The target was the MD-2-related lipid-recognition domain-containing protein from Opisthorchiidae.

Target sequence: MITPVHRSLLLIATAFLYADAVDVQYTDCGSTIPVGEVTVEPCPSLPCELPRGGKTKFGIQFQPDQDAGYLGQVEARTVVWGMAVPISLDSTQICGHVHPKCPLKPGQWYTYSRTIHINKSYSRMTVPLQWLLMDSNGNLMVCVEIQVEIV

Starting minibinder: DIEELYKKYKEEYKEASGNEKFAEELEDIFKYYVELREKSDDFSEIMELVKERALKLEKKYPNIPREVYKLFAQLVFDYHLERR

This is the structural model for those sequences.
């Protein structure tokens, strides 16, 4: 016989089991414009586990406050001993990776999305991962930090 | 190739430091990191042990530009991430 307390626990557990892609808690590291949801797929819990030999999709919602056009850039980086260490991306352009498509217009919401392939040979580690989105002049728009673990 | 990456960063931090003795001591710290890496996969533990040595070196050579230590951090991270 399931009591009301047990049914509540089952609903909570069921919600966790169905959440493959989640709006993750992030640390803002210097954003100057509104940031919406930050998503990681898959990320059942923090720190987000990035499976070696697999793919992980990152999503960042943002609302430019000025015309940012076509030439905005992105940087991914980690922090080692308090120092920013860039992580190579095959494209540093925001355009081509956002919906709706560029140009980036003020007042509109966009989602930057990037699928990252985790090399099978990478070592296990837990590190902060920062995503920076910059306008065409190199001025910071978005900085979000997520704790990730390569598994 | 990780060996090419190491040679590149070693050359860069030697030049950027302007101090051959410091560069040799920093290379000794990298060798210490490599020894630790051979015994453990625990990145956080290894980084704390390496940090301890790097802080002592920073005190011994207080005028080394911060960019030299950033290059070293990049080398260690890339080495740890990609190859053994």
């Amino acid at each position: 016989m399931i009591t009301p307390v047990h049914r509540s626990l089952l609903l909570i557990a069921t919600a966790f089991l169905y959440a493959d892609a989640v709006d993750v808690q992030y640390t803002d590291c210097g954003s100057t414009i509104p940031v919406g949801e930050v998503t990681v797929e898959p990320c059942p819990s923090l720190p987000c586990e990035l499976p070696r030999g697999g793919k992980t999709k990152f999503g960042i919602q943002f609302q430019p406050d000025q015309d940012a056009g076509y030439l905005g850039q992105v940087e991914a980086r980690t922090v080692v001993w308090g120092m920013a260490v860039p992580i190579s991306l095959d494209s540093t352009q925001i355009c081509g990776h956002v919906h709706p498509k560029c140009p980036l217009k003020p007042g509109q919401w966009y989602t930057y999305s990037r699928t990252i392939h985790i090399n099978k040979s990478y070592s296990r580690m837990t590190v902060p991962l920062q995503w920076l989105l910059m306008d065409s002049n190199g001025n910071l728009m978005v900085c979000v930090e997520i704790q990730v673990e390569i598994v | 190739d990780i060996e090419e990456l190491y040679k590149k960063y070693k050359e860069e931090y030697k030049e950027a430091s302007g101090n051959e003795k410091f560069a040799e001591e920093l290379e000794d710290i990298f060798k210490y990191y490599v020894e630790l890496r051979e015994k453990s996969d625990d990145f956080s533990e290894i980084m704390e042990l390496v940090k301890e040595r790097a802080l002592k070196l920073e005190k011994k050579y207080p005028n080394i530009p911060r960019e030299v230590y950033k290059l070293f951090a990049q080398l260690v991270f890339d080495y740890h991430l990609e190859r053994r």

All structures and binding outcomes here were computed, and none was measured.

The first variant combined R37Y and F77L. Binder Arg37 had hydrogen-bonded to target Ser123, and Phe77, on helix 4, had rested on target Thr78, Val80 and Val85. The calculation strongly disfavored the pair. No reliable binding pose emerged, though leucine may have been too small to cover that largely nonpolar strand surface.

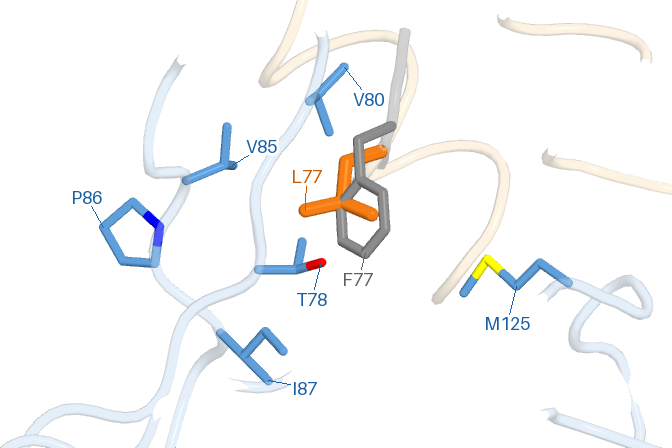
F77L beside target Thr78, Val80 and Val85, with the old side chain gray, the new one orange and target residues blue. Here and below, any dashes link polar atoms that lie close in one sampled model; the text goes by what most predictions agree on, which may be fewer bonds.

M47F and F77R changed the same phenylalanine along with binder Met47, which lay against target Trp81 and hydrogen-bonded to it through its backbone. This variant was predicted to destabilize the complex severely. Its placement was uncertain, but burying a charge against valines would plausibly be costly.

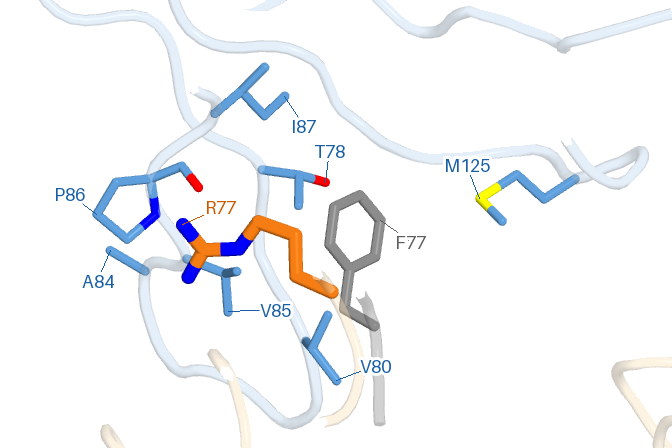
F77R, laid onto the earlier pose, near target Thr78, Val80 and Val85.

R37Q and Y69Q replaced the binder's partners for target Ser123 and Met83, respectively. Affinity was expected to fall sharply. The model could not place the binder confidently; glutamine perhaps offered Met83 too little nonpolar surface.

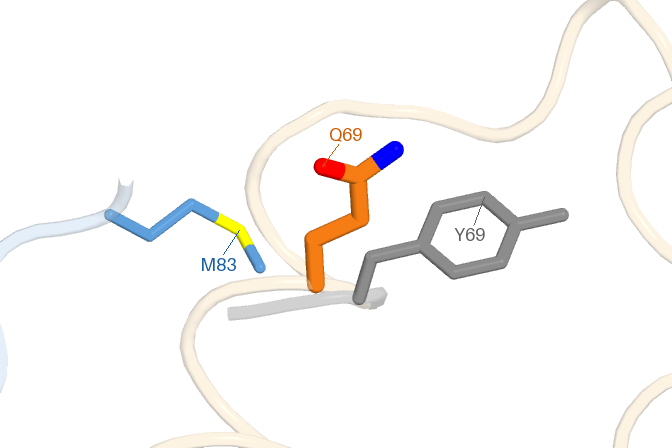
Y69Q, laid onto the earlier pose, beside target Met83.

F77Y added a hydroxyl to the ring on the target's valines, while E82R reversed a binder charge that only grazed target Ser121 and Tyr122. The combination was heavily disfavored by the calculation. No dependable pose resulted, and the hydroxyl may have lacked a polar partner.

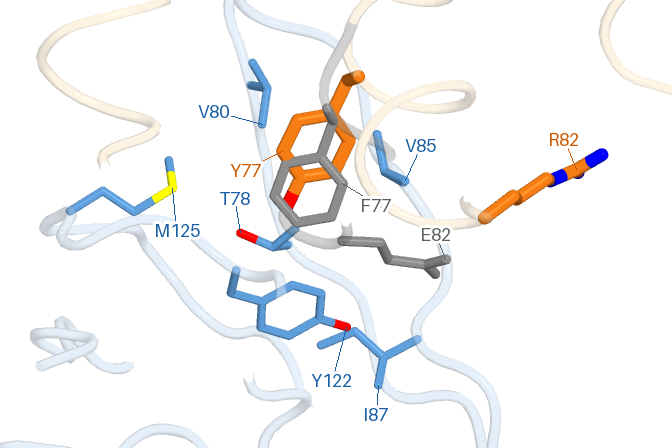
F77Y and E82R with target Val80, Val85 and Tyr122.

F77Y was then paired with H80F. Binder His80 had touched target Met125 and formed a backbone hydrogen bond to Ser123. A large loss of affinity was predicted, again without a credible pose. The mutation shared with the previous variant cast suspicion on Tyr77 and left Phe80's effect unknown.

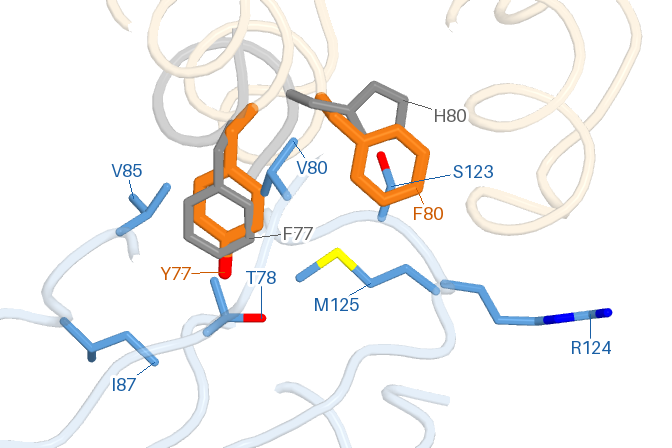
F77Y and H80F with target Val80, Val85, Ser123 and Met125.

Q74L and H80I made helix 4 more hydrophobic at that histidine and at Gln74, which merely brushed target Val85 and Pro86. The calculation went strongly against them. The binder had no well-defined position, though β-branched isoleucine may have suited the helix less well than a flat ring.

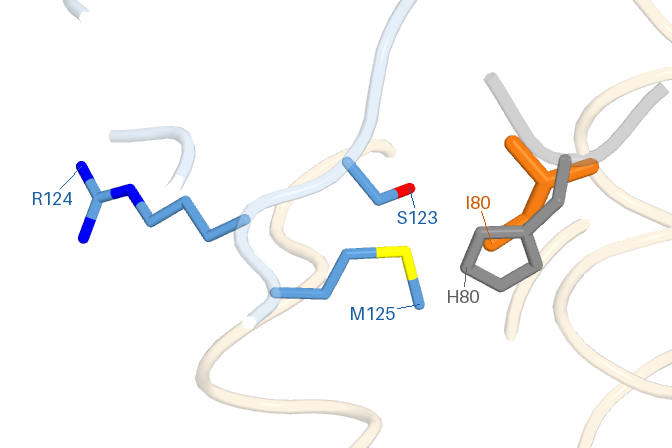
H80I near target Ser123, Arg124 and Met125.

F43H and K51R altered helix 3, where Phe43 lay on target Met125 and Val127, and Lys51 on target Trp81. Together they were expected to reduce affinity greatly. No trustworthy pose was found. Histidine's polarity probably matched methionine and valine poorly, and the starting sequence remained the working design.

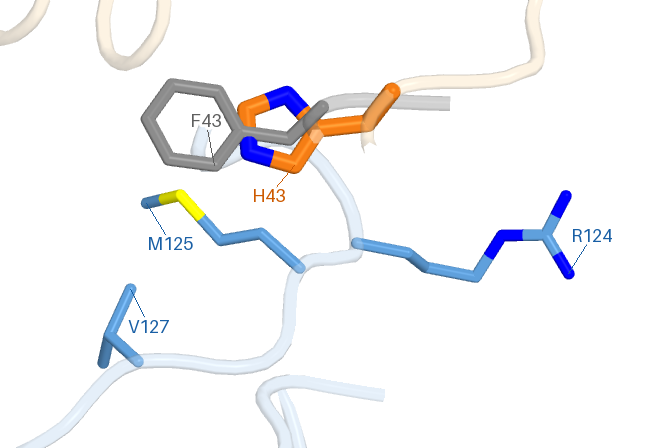
F43H beside target Arg124, Met125 and Val127.

S44N and A73L followed. Binder Ser44 had no persistent target contact, and Ala73 touched target Val80 and Trp81. The pair was predicted to stabilize the complex greatly and became the working design. Asn44 hydrogen-bonded to the backbone of target Thr126, while Leu73 kept alanine's partners and also reached Met83 and Val85. Binder Asp41 gained a salt bridge to target Arg52 and a backbone hydrogen bond with Arg124, although binder His80 and Leu81 lost their backbone bonds to Ser123, and Val76 left Trp81. Leucine likely filled spare hydrophobic space while asparagine secured a strand edge, but their contributions were not separated.

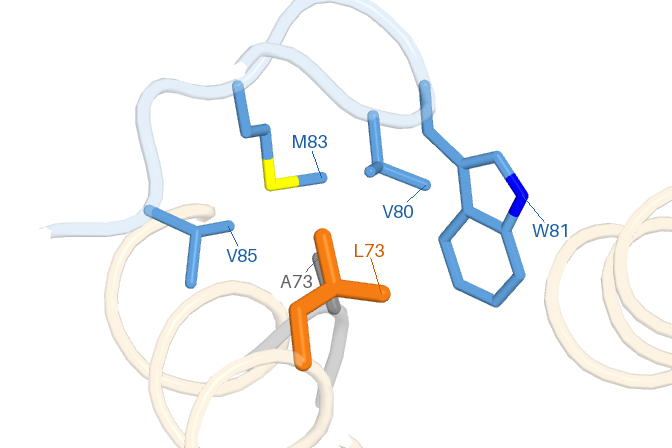
A73L among target Val80, Trp81, Met83 and Val85.

D41M and R66I changed the binder loop aspartate that engaged target Arg52 and Arg124, and an arginine resting on target Met83. This variant was disfavored relative to the working design. Ile66 still touched Met83, but Met41 made no lasting contact and the pose shifted. Binder Phe43 lost its backbone bond with Arg124, and Leu73 slipped off Val85, while the bonds from helix 4 to Ser123 returned. Removing the negative charge probably released the loop from the target's arginines.

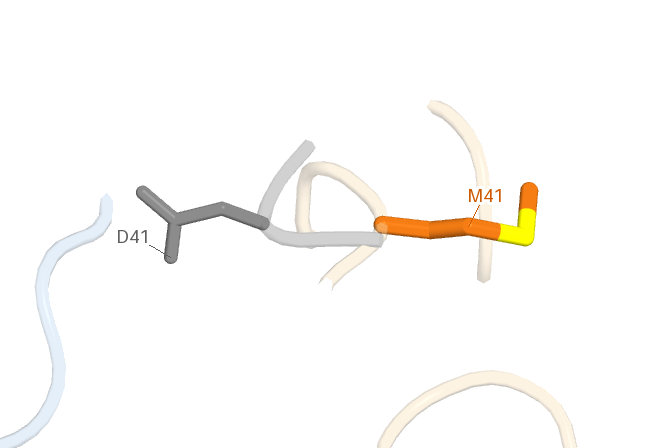
D41M, with the old binder laid onto the new pose and no target residue close enough to draw.

K51L and L73M both changed binder residues touching target Trp81, with Leu73 also spanning Val80, Met83 and Val85. The complex was predicted to be far less stable. With no convincing pose the cause stayed unclear, though flexible methionine may have filled the site less snugly than leucine.

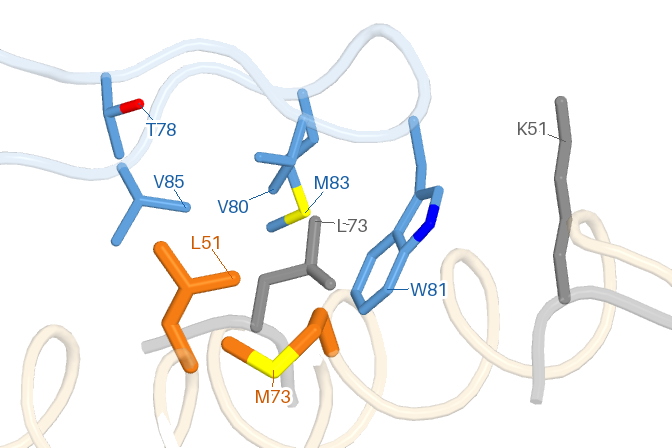
L73M and K51L near target Val80, Trp81, Met83 and Val85.

N44Q and V50I each added a carbon, to the binder side chains contacting the target's Thr126 backbone and Trp81 ring, respectively. Affinity was expected to decline. Gln44 lost the hydrogen bond, suggesting that the amide needed asparagine's shorter reach. Ile50 stayed on Trp81 but may have displaced binder Phe72, which lost its contact there. New contacts from binder Arg37 and Phe77 to target Tyr122 apparently did not compensate.

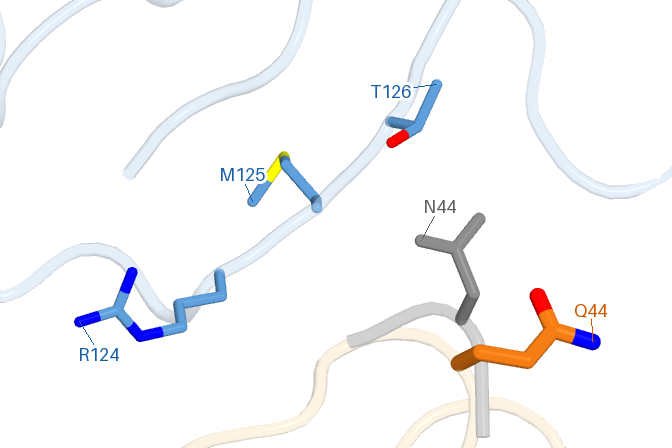
N44Q near target Arg124, Met125 and Thr126.

L73V and F77Y changed neighbors on helix 4 that shared target Val80 and Val85, with Phe77 now also touching Met125. The calculation disfavored this variant by a wide margin. Val73 no longer reached Val85, Tyr77 lost Val80 and Met125, and binder Tyr69 came off Met83. The shorter side chain and the added hydroxyl likely disrupted a continuous nonpolar patch.

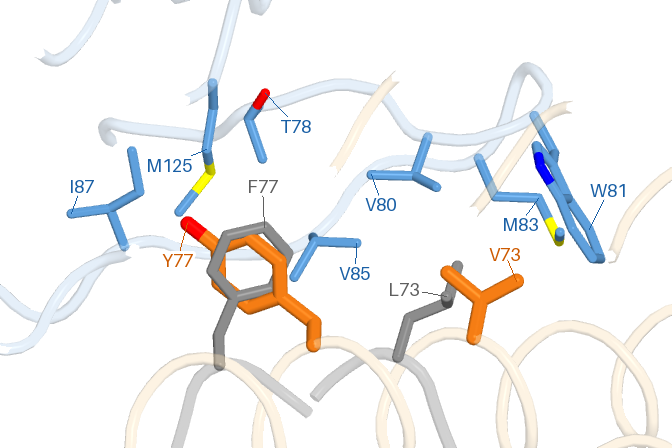
L73V and F77Y against target Val80, Trp81, Val85 and Met125.

Y69K, at a binder tyrosine lying on target Met83, was next combined with L73V. A steep drop in affinity was predicted. Lys69 still touched Met83, but Val73 held only Val80 and Val85, losing Trp81 and Met83. In both variants containing it, valine seemed too short to span what leucine covered.

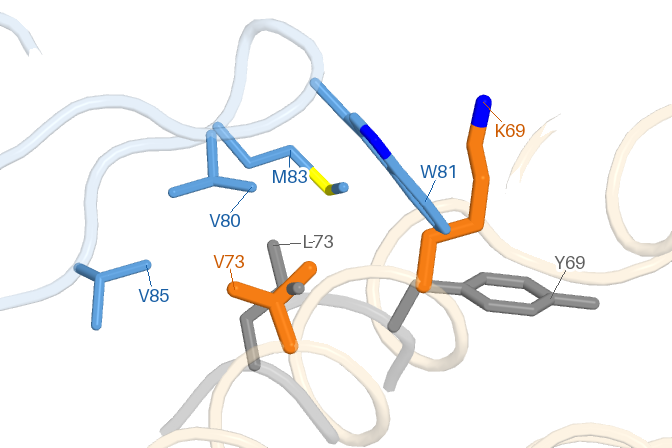
L73V and Y69K with target Val80, Trp81, Met83 and Val85.

R37V and K51E removed two positive charges from the binder. Arg37 had touched target Ser123 and hydrogen-bonded to the Ser121 backbone, close to the like-charged target Arg52; Lys51 had lain on Trp81. Predicted affinity was essentially unchanged, and the working design was kept. Val37 made no sustained contact, while Glu51 still rested on Trp81, presumably through its methylene groups. Relief of repulsion, or a new hydrogen bond from binder Lys70 to the target Ala84 backbone, may have offset the lost contacts.

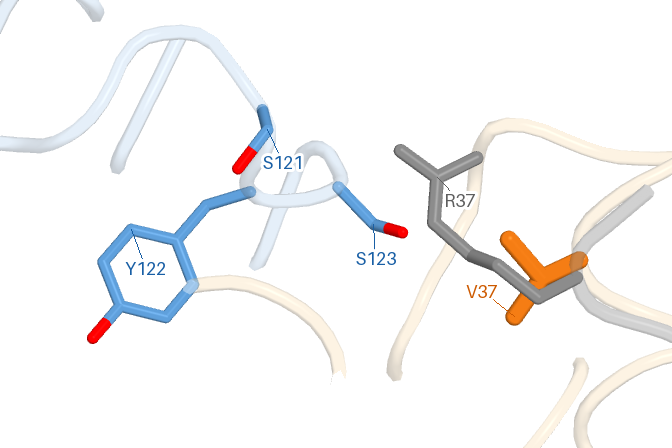
R37V near target Ser121, Tyr122 and Ser123.

D41E lengthened the binder acid that met target Arg52 and Arg124, and R83G removed a binder side chain with no stable contact. The pair was predicted to destabilize the complex. Glu41 retained the salt bridge and backbone bond, though it packed less against Arg124, and Gly83 only skimmed target Ser121. The contacts explained little; glycine may have loosened the end of helix 4.

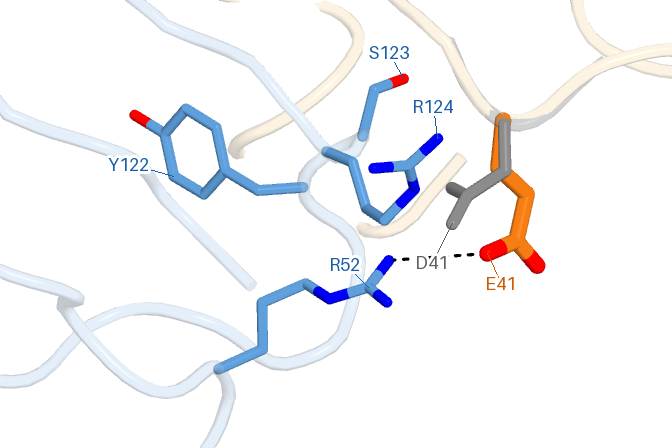
D41E with target Arg52, Ser123 and Arg124.

I2L and H80F were combined. Binder Ile2, on helix 1, had no regular contact with the target, while His80 now hydrogen-bonded with target Ser121 and touched Tyr122. This variant was expected to enhance affinity and became the working design. Leu2 remained off the interface. Phe80 kept its backbone bond to Ser121 and lay against Tyr122, Ser123 and Met125, so its larger nonpolar ring was the likelier cause, although it was never tested alone. Its earlier appearance had been alongside Tyr77 and without Asn44 or Leu73, which may explain the different outcome.

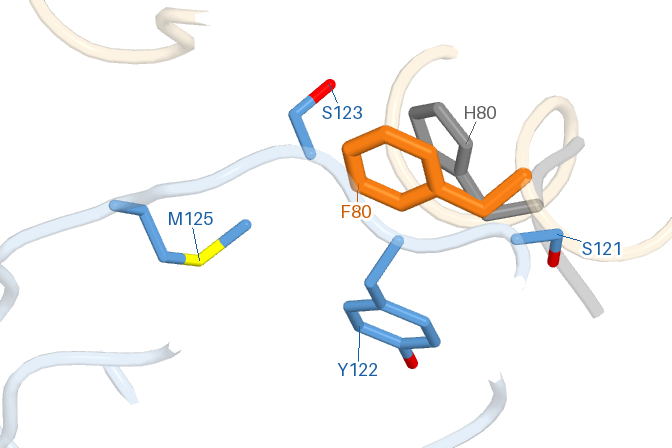
H80F among target Ser121, Tyr122, Ser123 and Met125.

That design, carrying I2L, S44N, A73L and H80F, was the best overall. It had a confidently modelled interface and was strongly favored over the start by the calculation.

Final sequence: DLEELYKKYKEEYKEASGNEKFAEELEDIFKYYVELREKSDDFNEIMELVKERALKLEKKYPNIPREVYKLFLQLVFDYFLERR

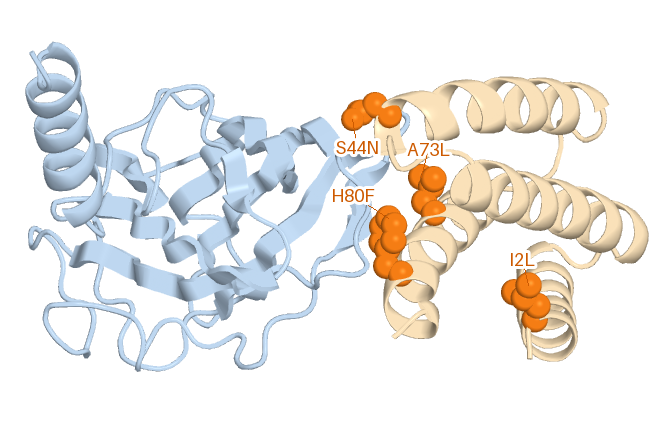
The final complex, with the target pale blue, the binder pale orange and side chains that differ from the start as orange spheres.

For this target, the predictions favored broad nonpolar cover of Val80, Trp81, Met83 and Val85. Binder Leu73 and Phe77 supplied its center, Tyr69 covered Met83, and Met47, Val50, Lys51, Ala54 and Phe72 surrounded Trp81. Around target Tyr122 and Met125, the preferred design placed phenylalanines at binder positions 43, 77 and 80. Short polar side chains suited the adjoining edge: binder Asp41 and Asp42 paired with target Arg52 and Arg124, respectively, and Asn44 met the Thr126 backbone. The positive charges at binder positions 37 and 51 could be given up together at little predicted cost.

The calculations argued against valine or methionine at binder position 73, leucine, tyrosine or arginine at 77, polar replacements at 43 and 69, a longer amide at 44, and loss of the acid at 41. Since every variant carried two mutations, these preferences remained inferences about each position.